Editing a minibinder against a bacterial DUF433 domain-containing protein

The target, a bacterial DUF433 domain-containing protein, has this sequence: MTSTVTYPHIEKVSGEPAKLQRIPRVLVAQIVMDYLAYGWSVEEICRQHPYLKLSEAHAAMTYYFEHQQEINQEIRTEWEQAEQAKSQLLRSPFFVRIQAKGLR

The starting minibinder has 89 residues: LRLRKAIIFMRAFLRREAELSARPGMTPEEIDARLFEEQAELYRVLFPDAADAAIARAREMGPMEGLLYVIESFLARATGEGAEEEEAQ

Folding the sequences together gives this model.
């Protein structure tokens, strides 16, 4: 059993999220969330995000299907960041004023 | 990728509100007006096809209500809640 498997266009460093080699700011989990949330084909994902190559989106989905537990955890982390930011937003001075006026 | 847009939008708001609130002489109304324009521009960058309609509707409201509308409209679109239902039609 090999301890390391490489994927075209994908970089995975242990302890860090899987990401595109060419555009390291783009995570596999982020591409996968578009697939899971909207049912977008890889072709549609690339149409919505023209900076992606079709080969990269296919590589991300291949990686996802072979590493679902890992990528699902990374998706949960992204959701947790979103929830944390939303919690901070709702406690912000602006939203405190909104609550005081009964608008939310 | 859309969820990341939501995170970017919310963090930008929080950072700017804190910065503007720290400036002497800024009223809440001035802060809201500045945040509205900055968040509206970010909305245009992140969802160029949808932003103008939302911003136009928000401008018909009072300053606080308009900023709230921009924030809520953006977040619904970025998380897919309202947008997915509309696109399904």
């Amino acid at each position: 059993m090999t301890s390391t498997v490489t994927y075209p266009h994908i970089e995975k460093v242990s302890g860090e999220p899987a990401k595109l080699q060419r555009i390291p700011r783009v995570l596999v989990a982020q591409i996968v969330m578009d697939y899971l949330a909207y049912g977008w084909s890889v072709e549609e994902i690339c149409r919505q995000h023209p900076y992606l190559k079709l080969s990269e989106a296919h590589a991300a989905m291949t990686y996802y299907f072979e590493h679902q537990q890992e990528i699902n955890q990374e998706i949960r982390t992204e959701w947790e960041q979103a929830e944390q930011a939303k919690s901070q937003l709702l406690r912000s001075p602006f939203f405190v004023r909104i609550q005081a006026k009964g608008l939310r | 990728l859309r969820l990341r847009k939501a995170i970017i939008f919310m963090r930008a708001f929080l950072r700017r509100e804190a910065e503007l609130s720290a400036r002497p002489g800024m009223t809440p109304e001035e802060i809201d007006a500045r945040l509205f324009e900055e968040q509206a521009e970010l909305y245009r960058v992140l969802f160029p096809d949808a932003a103008d309609a939302a911003i136009a509707r928000a401008r018909e409201m009072g300053p606080m209500e308009g900023l709230l509308y921009v924030i809520e409209s953006f977040l619904a679109r970025a998380t897919g809640e309202g947008a997915e239902e509309e696109e399904a039609q």

The site includes a patch around target Q30, M33, D34, Y38, E78 and W79, a helical stretch from target Q81 to L89, and a region where nonpolar target F94, F95 and I98 lie beside positively charged target R97, K101 and R104. Below, target residues are always identified as such, and all others belong to the binder. Every structure is a computed model, so each verdict on binding is a prediction and not a measurement.

Is the M64->E + E84->P variant a weaker or stronger partner for the target than the starting design? Apparently neither, by prediction. In helix 4, M64 rests against target F94, R97, I98 and K101. Glutamate forms salt bridges with target R97 and K101 but gives up target F94, so the gain and loss may cancel. Loop position 84 makes no lasting contact either way. The start remains the running best.

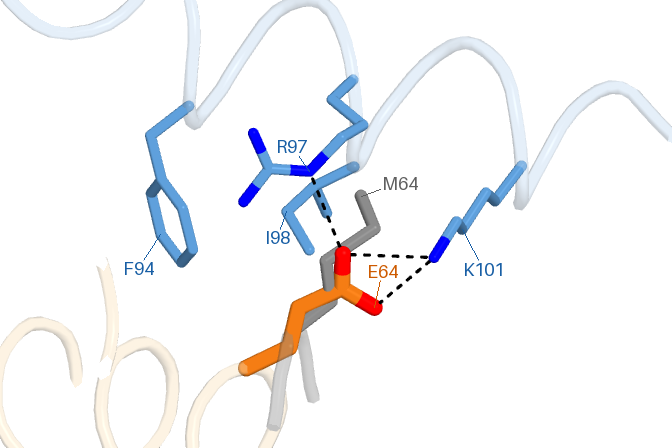
M64->E is shown with target F94, R97, I98 and K101, with the old side chain gray, the new one orange and target residues blue. Dashes in these pictures mark polar contacts in a single prediction; a bond that most other predictions lack is treated as absent in the text.

Suppose we claim that R2->N + L3->P + M64->E + E84->P makes a better binder than the running best. Agree or disagree? Agree, it is predicted to bind better, and all four edits carry forward. N2, in the opening loop, hydrogen-bonds to target Q30, replacing R2's backbone bond to target D34. P3 keeps leucine's contacts with target M33, E78 and W79, while L1 moves onto target Y38 and W79. Since the other two edits tied by themselves, the difference lies with positions 2 and 3 as a pair. Asparagine followed by proline often suits the start of a helix and may steady helix 1 here.

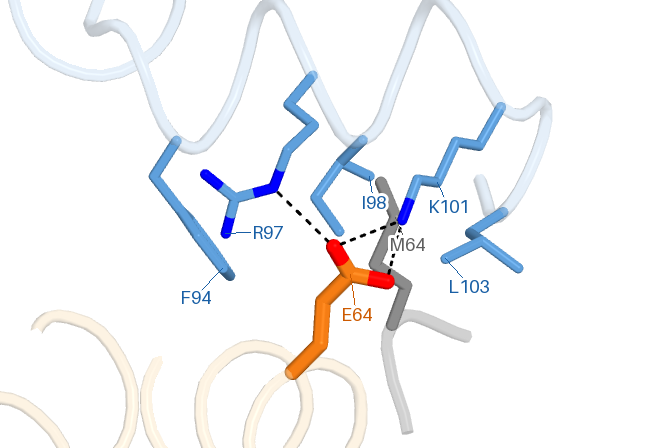
M64->E is shown with target F94, R97, I98, K101 and L103.

Can L1->F + E64->L out-bind the running best? No, it is predicted to fall far short. F1 still touches target W79 but loses leucine's contacts with target M33 and A37, and its backbone bond switches from target D34 to Y38. L64 regains target F94 at the cost of the salt bridges. Nonpolar methionine was acceptable at 64, so the bulky ring at position 1 is the likelier culprit.

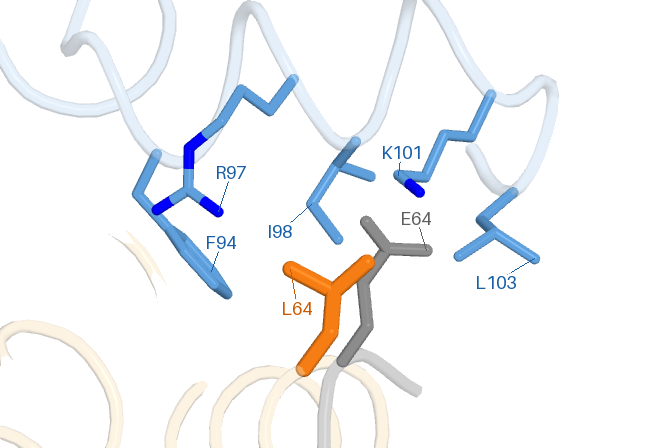
E64->L is shown with target F94, R97, I98, K101 and L103.

Is P3->N + R4->H + I7->M + T79->L a weaker or stronger partner than the running best? Much weaker, the model suggests. The binder shifts, N3 leaves the target M33 and W79 surface that proline covered, and H4 lacks arginine's salt bridge to target E78. M7 keeps only target A82, and position 79 in helix 4 loses target W79. The binder's front end seems dislodged, though no single edit can be blamed.

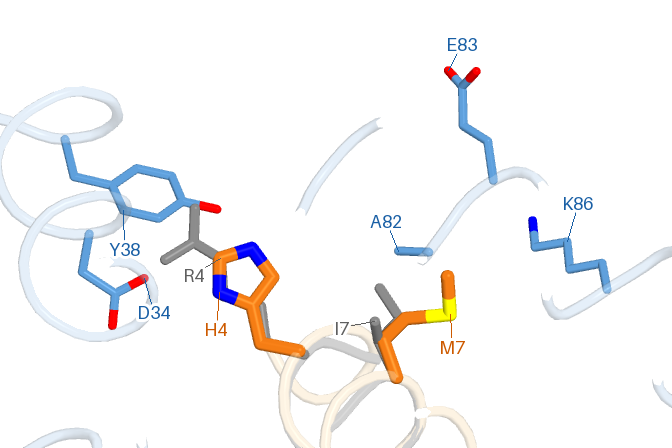
R4->H + I7->M is shown near target D34, Y38, A82, E83 and K86, with the old binder laid onto the new pose.

Take the claim that L1->M + N2->R + E38->R + E64->R improves on the running best. Agree or disagree? Disagree; predicted binding is far worse. The variant cannot be placed reliably, so only the old contacts offer clues. The edits alter L1's nonpolar fit and remove the asparagine bonded to target Q30, while R64 could repel target R97 and K101. E38, in helix 2, had no regular partner to lose.

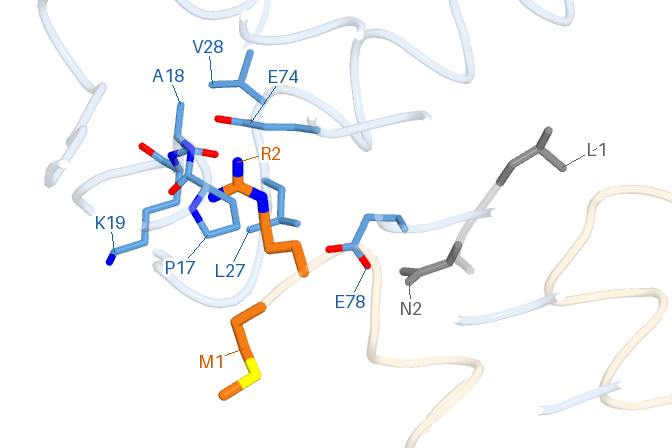
L1->M + N2->R is overlaid on the earlier pose near target P17, L27, V28 and E78.

Can E17->L + D32->T + E64->K + E65->W out-bind the running best? No, its computed binding is far weaker, and its position is uncertain. In the running best, E17 in helix 1 bonds to the target F94 backbone, D32 in helix 2 pairs with target R97, and E64 pairs with target R97 and K101. E65 only grazes target L103. Removing four acids and adding a lysine plausibly spoils the match to this positive region.

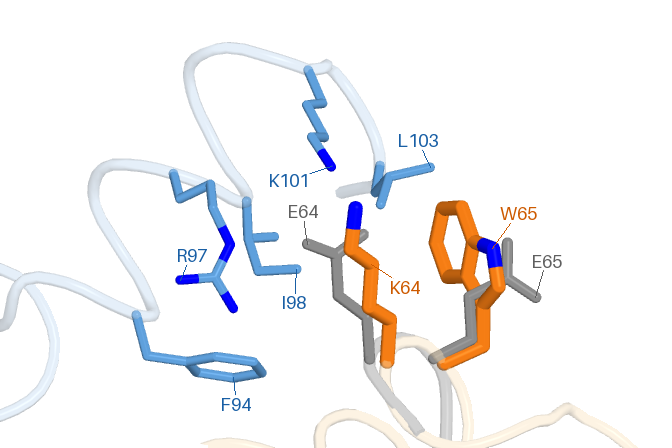
E64->K + E65->W is overlaid on the earlier pose near target F94, R97, I98, K101 and L103.

Does P28->D + A88->L make a weaker or stronger partner? Neither, as modelled, so the running best stands. P28, in helix 2, only brushes target R97, whereas aspartate forms a salt bridge with it. That arginine already has the binder's D32 and E64 as partners, so another acid may add little. Loop position 88 stays off the target, and L75 loses its contact with target K86.

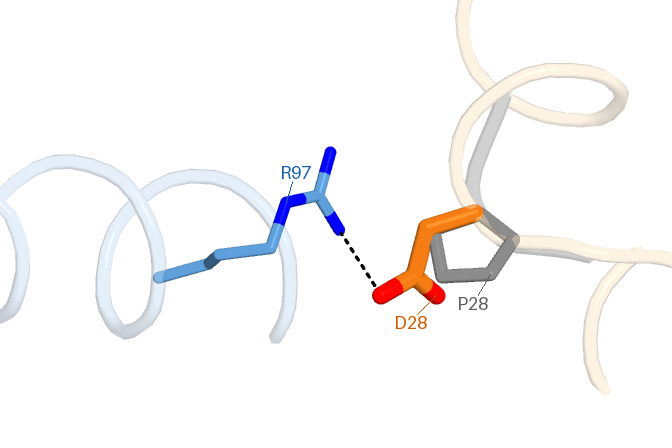
P28->D is shown with target R97.

Suppose we claim that P3->H + F13->V + L14->M + L68->V beats the running best. Agree or disagree? Disagree; it is expected to bind far worse, and no dependable arrangement emerges. All four original residues make nonpolar contacts: P3 with target M33 and W79, F13 and L14 with target L89, and L68 with target F94, F95 and I98. Reshaping them together probably loosens packing along the whole site.

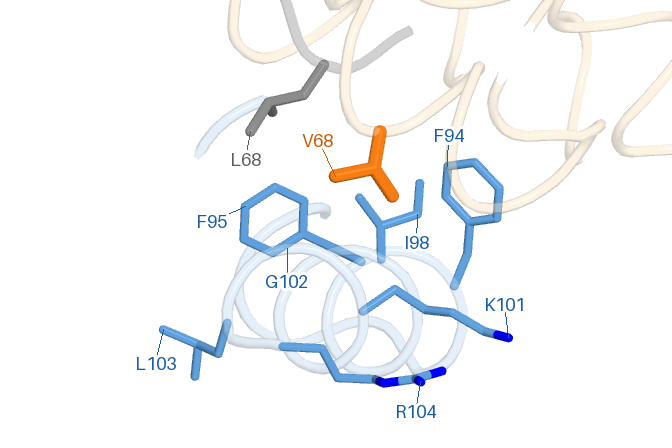
L68->V is shown with target residues including F94, F95, I98 and R104.

Can R11->Q + F13->I out-bind the running best? No, the prediction is a tie, and neither edit is kept. Both sit in helix 1. R11 has only a glancing contact with target Q81 to lose. I13 keeps phenylalanine's contact with target L89 but not with target F94, which E17 now leans against. An aromatic ring therefore seems dispensable at position 13.

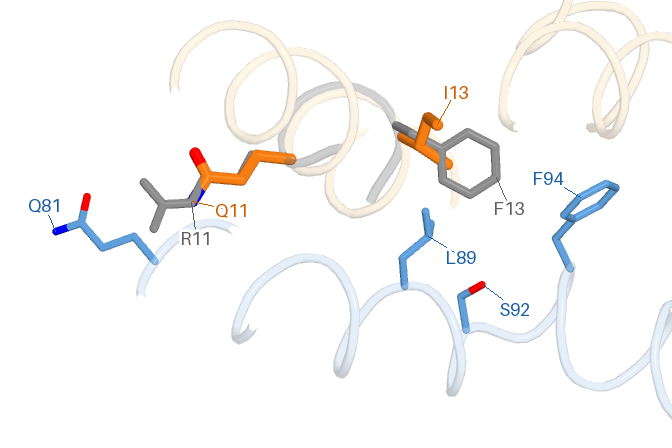
R11->Q + F13->I is shown with target Q81, L89, S92 and F94.

Is N2->S + L14->T a weaker or stronger partner than the running best? Weaker, it appears from the model. S2 touches target Q30 without asparagine's hydrogen bond, and the shorter T14 scarcely reaches target Q88 and L89, where leucine sat. L1 also loses target W79. The missing bond, the thinner packing or both could be responsible.

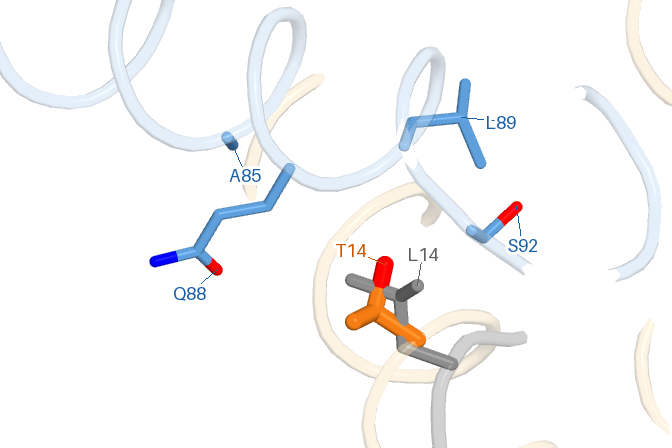
L14->T is shown with target A85, Q88, L89 and S92.

Consider the claim that L67->Y + L68->M makes a better binder than the running best. Agree or disagree? Disagree; predicted binding is far worse, with no trustworthy placement. Both helix 4 leucines lie against target F94, and L68 also meets target F95, I98 and R104. The replacements are still largely nonpolar, which suggests that shape matters here as well as hydrophobicity.

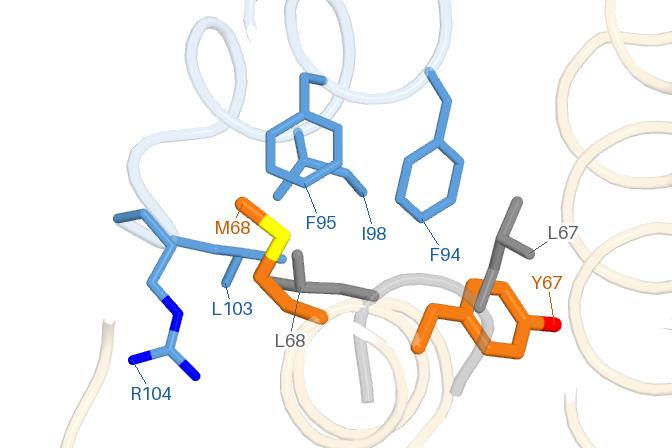
L67->Y + L68->M is shown with target F94, F95, I98, L103 and R104.

Can L1->V + P28->D out-bind the running best? Yes, by prediction it can, and both edits carry forward. V1 gives up target A37 but keeps target M33, Y38 and W79, and its backbone bonds to target Q30 as well as D34. D28 again turns a faint contact with target R97 into a salt bridge. Because P28->D earlier featured in a tie, compact valine is the likelier source of the gain, although it is not tested alone.

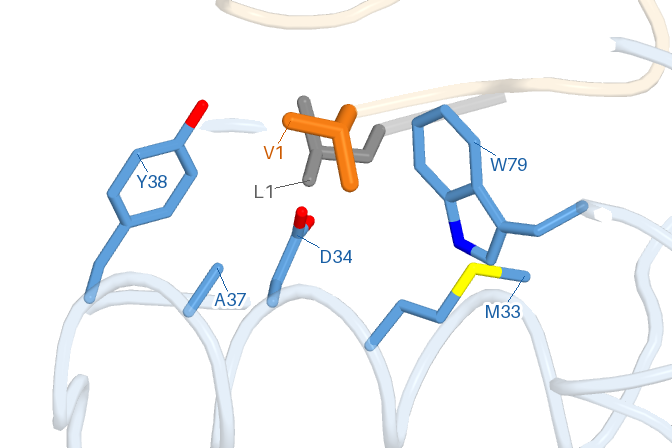
L1->V is shown with target M33, D34, A37, Y38 and W79.

Is V1->S + E17->M a weaker or stronger partner than this running best? Far weaker, according to the model. Small, polar S1 retains target W79 and the backbone bond to target D34, but loses target M33 and Y38. M17 lies against target P93 and F94 without glutamate's hydrogen bond to the backbone. Each edit plausibly removes the chemistry its spot needs, nonpolar at one and polar at the other.

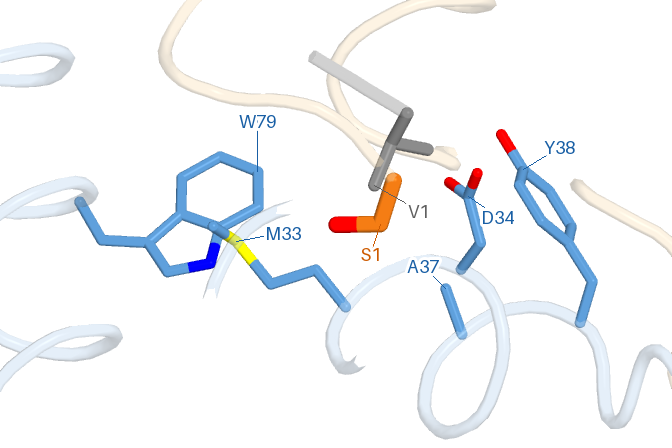
V1->S is shown with target M33, D34, A37, Y38 and W79.

Suppose we claim that I7->T + A88->L improves on the running best. Agree or disagree? Agree, it is predicted to bind better, and both edits are kept. In helix 1, I7 rests on target Q81 and A82. Threonine keeps the first contact and hydrogen-bonds to the target A82 backbone, although V1 loses its bond to target Q30. L88 makes no lasting contact and earlier featured in a tie, so threonine's hydroxyl is the more plausible explanation.

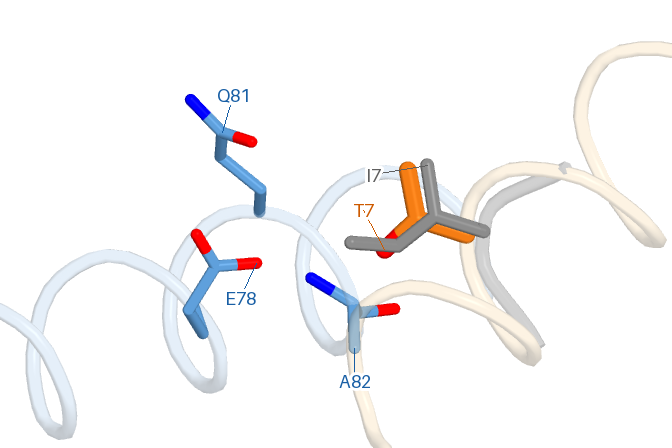
I7->T is shown with target E78, Q81 and A82.

Can P3->R + A6->S + T7->L + D28->L out-bind the running best? No, it falls far short in the model. R3 abandons proline's packing and just grazes target E83, L7 loses the bond to target A82, and L28 cannot form a salt bridge with target R97. Position 6 stays out of contact. The binder shifts and V1 loses target M33, D34 and Y38, which suggests several anchors failing together.

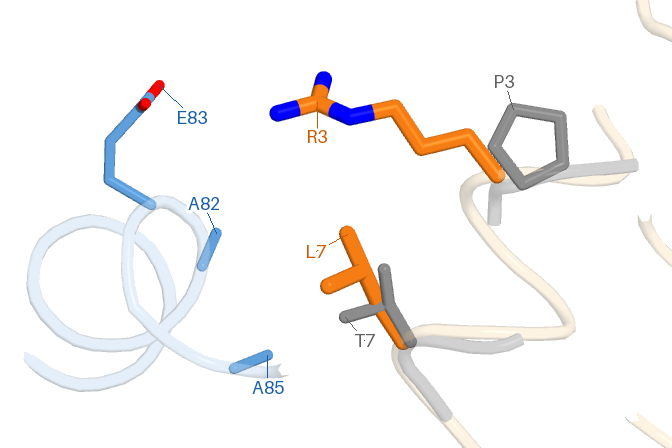
P3->R + T7->L is shown near target A82, E83 and A85, with the old binder laid onto the new pose.

Does R4->M + E17->L + L67->Y + T79->V make a weaker or stronger partner? Much weaker, by prediction, and where it sits is unclear. Methionine cannot reproduce R4's salt bridge to target E78, nor can leucine supply E17's bond to the target F94 backbone. The other edits alter side chains that meet target F94 and W79. Any of these changes could contribute.

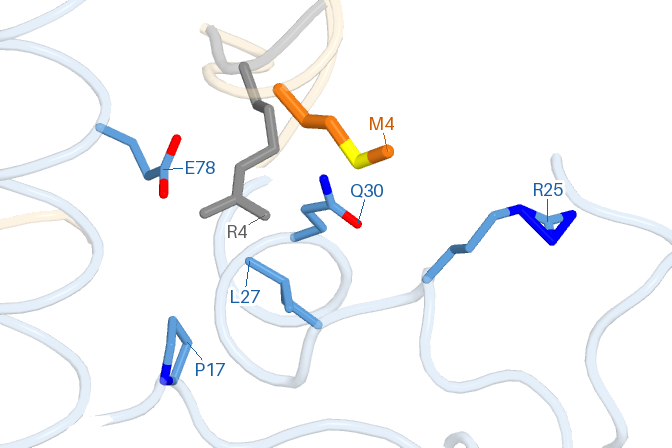
R4->M is overlaid on the earlier pose near target P17, R25, L27, Q30 and E78.

Take the claim that P3->I + E17->G beats the running best. Agree or disagree? Disagree; it is expected to bind far worse, and the model finds no reliable fit. Isoleucine is nonpolar but lacks the rigid ring that P3 sets against target M33 and W79. Glycine removes the side chain that meets target P93 and F94, and it tends to weaken helices. Either edit may unsettle helix 1.

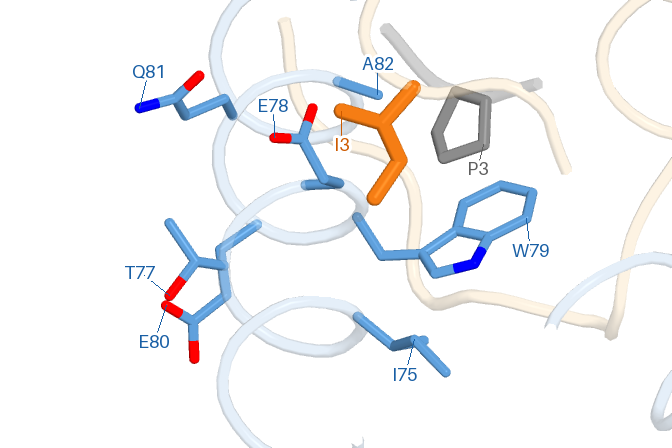
P3->I is overlaid on the earlier pose near target E78, W79, Q81 and A82.

Can V1->G + I71->T out-bind the running best? No, it is predicted to fall far short. G1 keeps only a faint touch on target Y38 from all of valine's contacts. In helix 4, T71 retains target F95 but loses target F94, and elsewhere N2 loses its bond to target Q30. Stripping nonpolar surface from both ends of the interface is the likely cause.

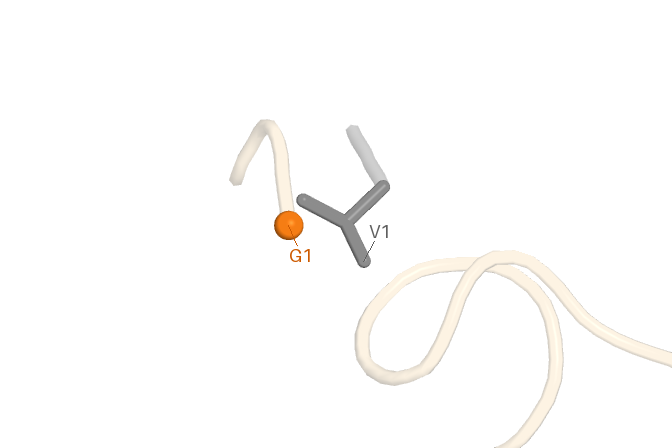
V1->G is shown with the old binder laid onto the new pose and no target residue close enough to draw.

The best design overall comes from the I7->T + A88->L trial. It carries L1->V + R2->N + L3->P + I7->T + P28->D + M64->E + E84->P + A88->L, has a confidently modelled interface, and is predicted to bind far better than the start.

Its sequence is: VNPRKATIFMRAFLRREAELSARPGMTDEEIDARLFEEQAELYRVLFPDAADAAIARAREMGPEEGLLYVIESFLARATGEGAPEEELQ

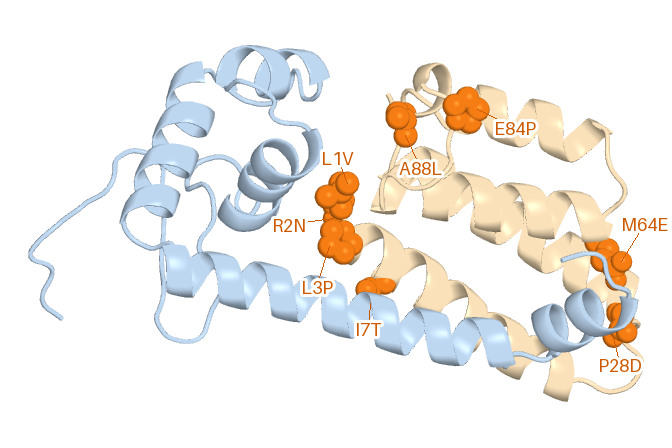
The final complex is shown with the target pale blue, the binder pale orange and side chains that differ from the start as orange spheres.

What does this target want from a binder? Around target M33, Y38 and W79, the predictions favor valine or leucine at position 1 and proline at 3, with N2 hydrogen-bonding to target Q30 and R4 pairing with target E78. Along the target helix, they favor threonine at 7 to bond with the backbone, and nonpolar M10, F13 and L14 around target L89, with isoleucine tolerated at 13. At the far end, they favor L67, L68 and I71 against the target F94 and F95 patch, E17 bonded to the target F94 backbone, and acids at 28, 32, 64 and 72 facing target R97, K101 and R104. An added salt bridge does not, however, guarantee a predicted gain.

The predictions disfavor variants with phenylalanine, methionine, serine or glycine at position 1, replacements for P3, R4 or E17, positive charge at 64, or reshaped side chains at 67, 68 and 71. Each of those edits came with others, so these cautions rest on combinations and do not establish the cost of any one change.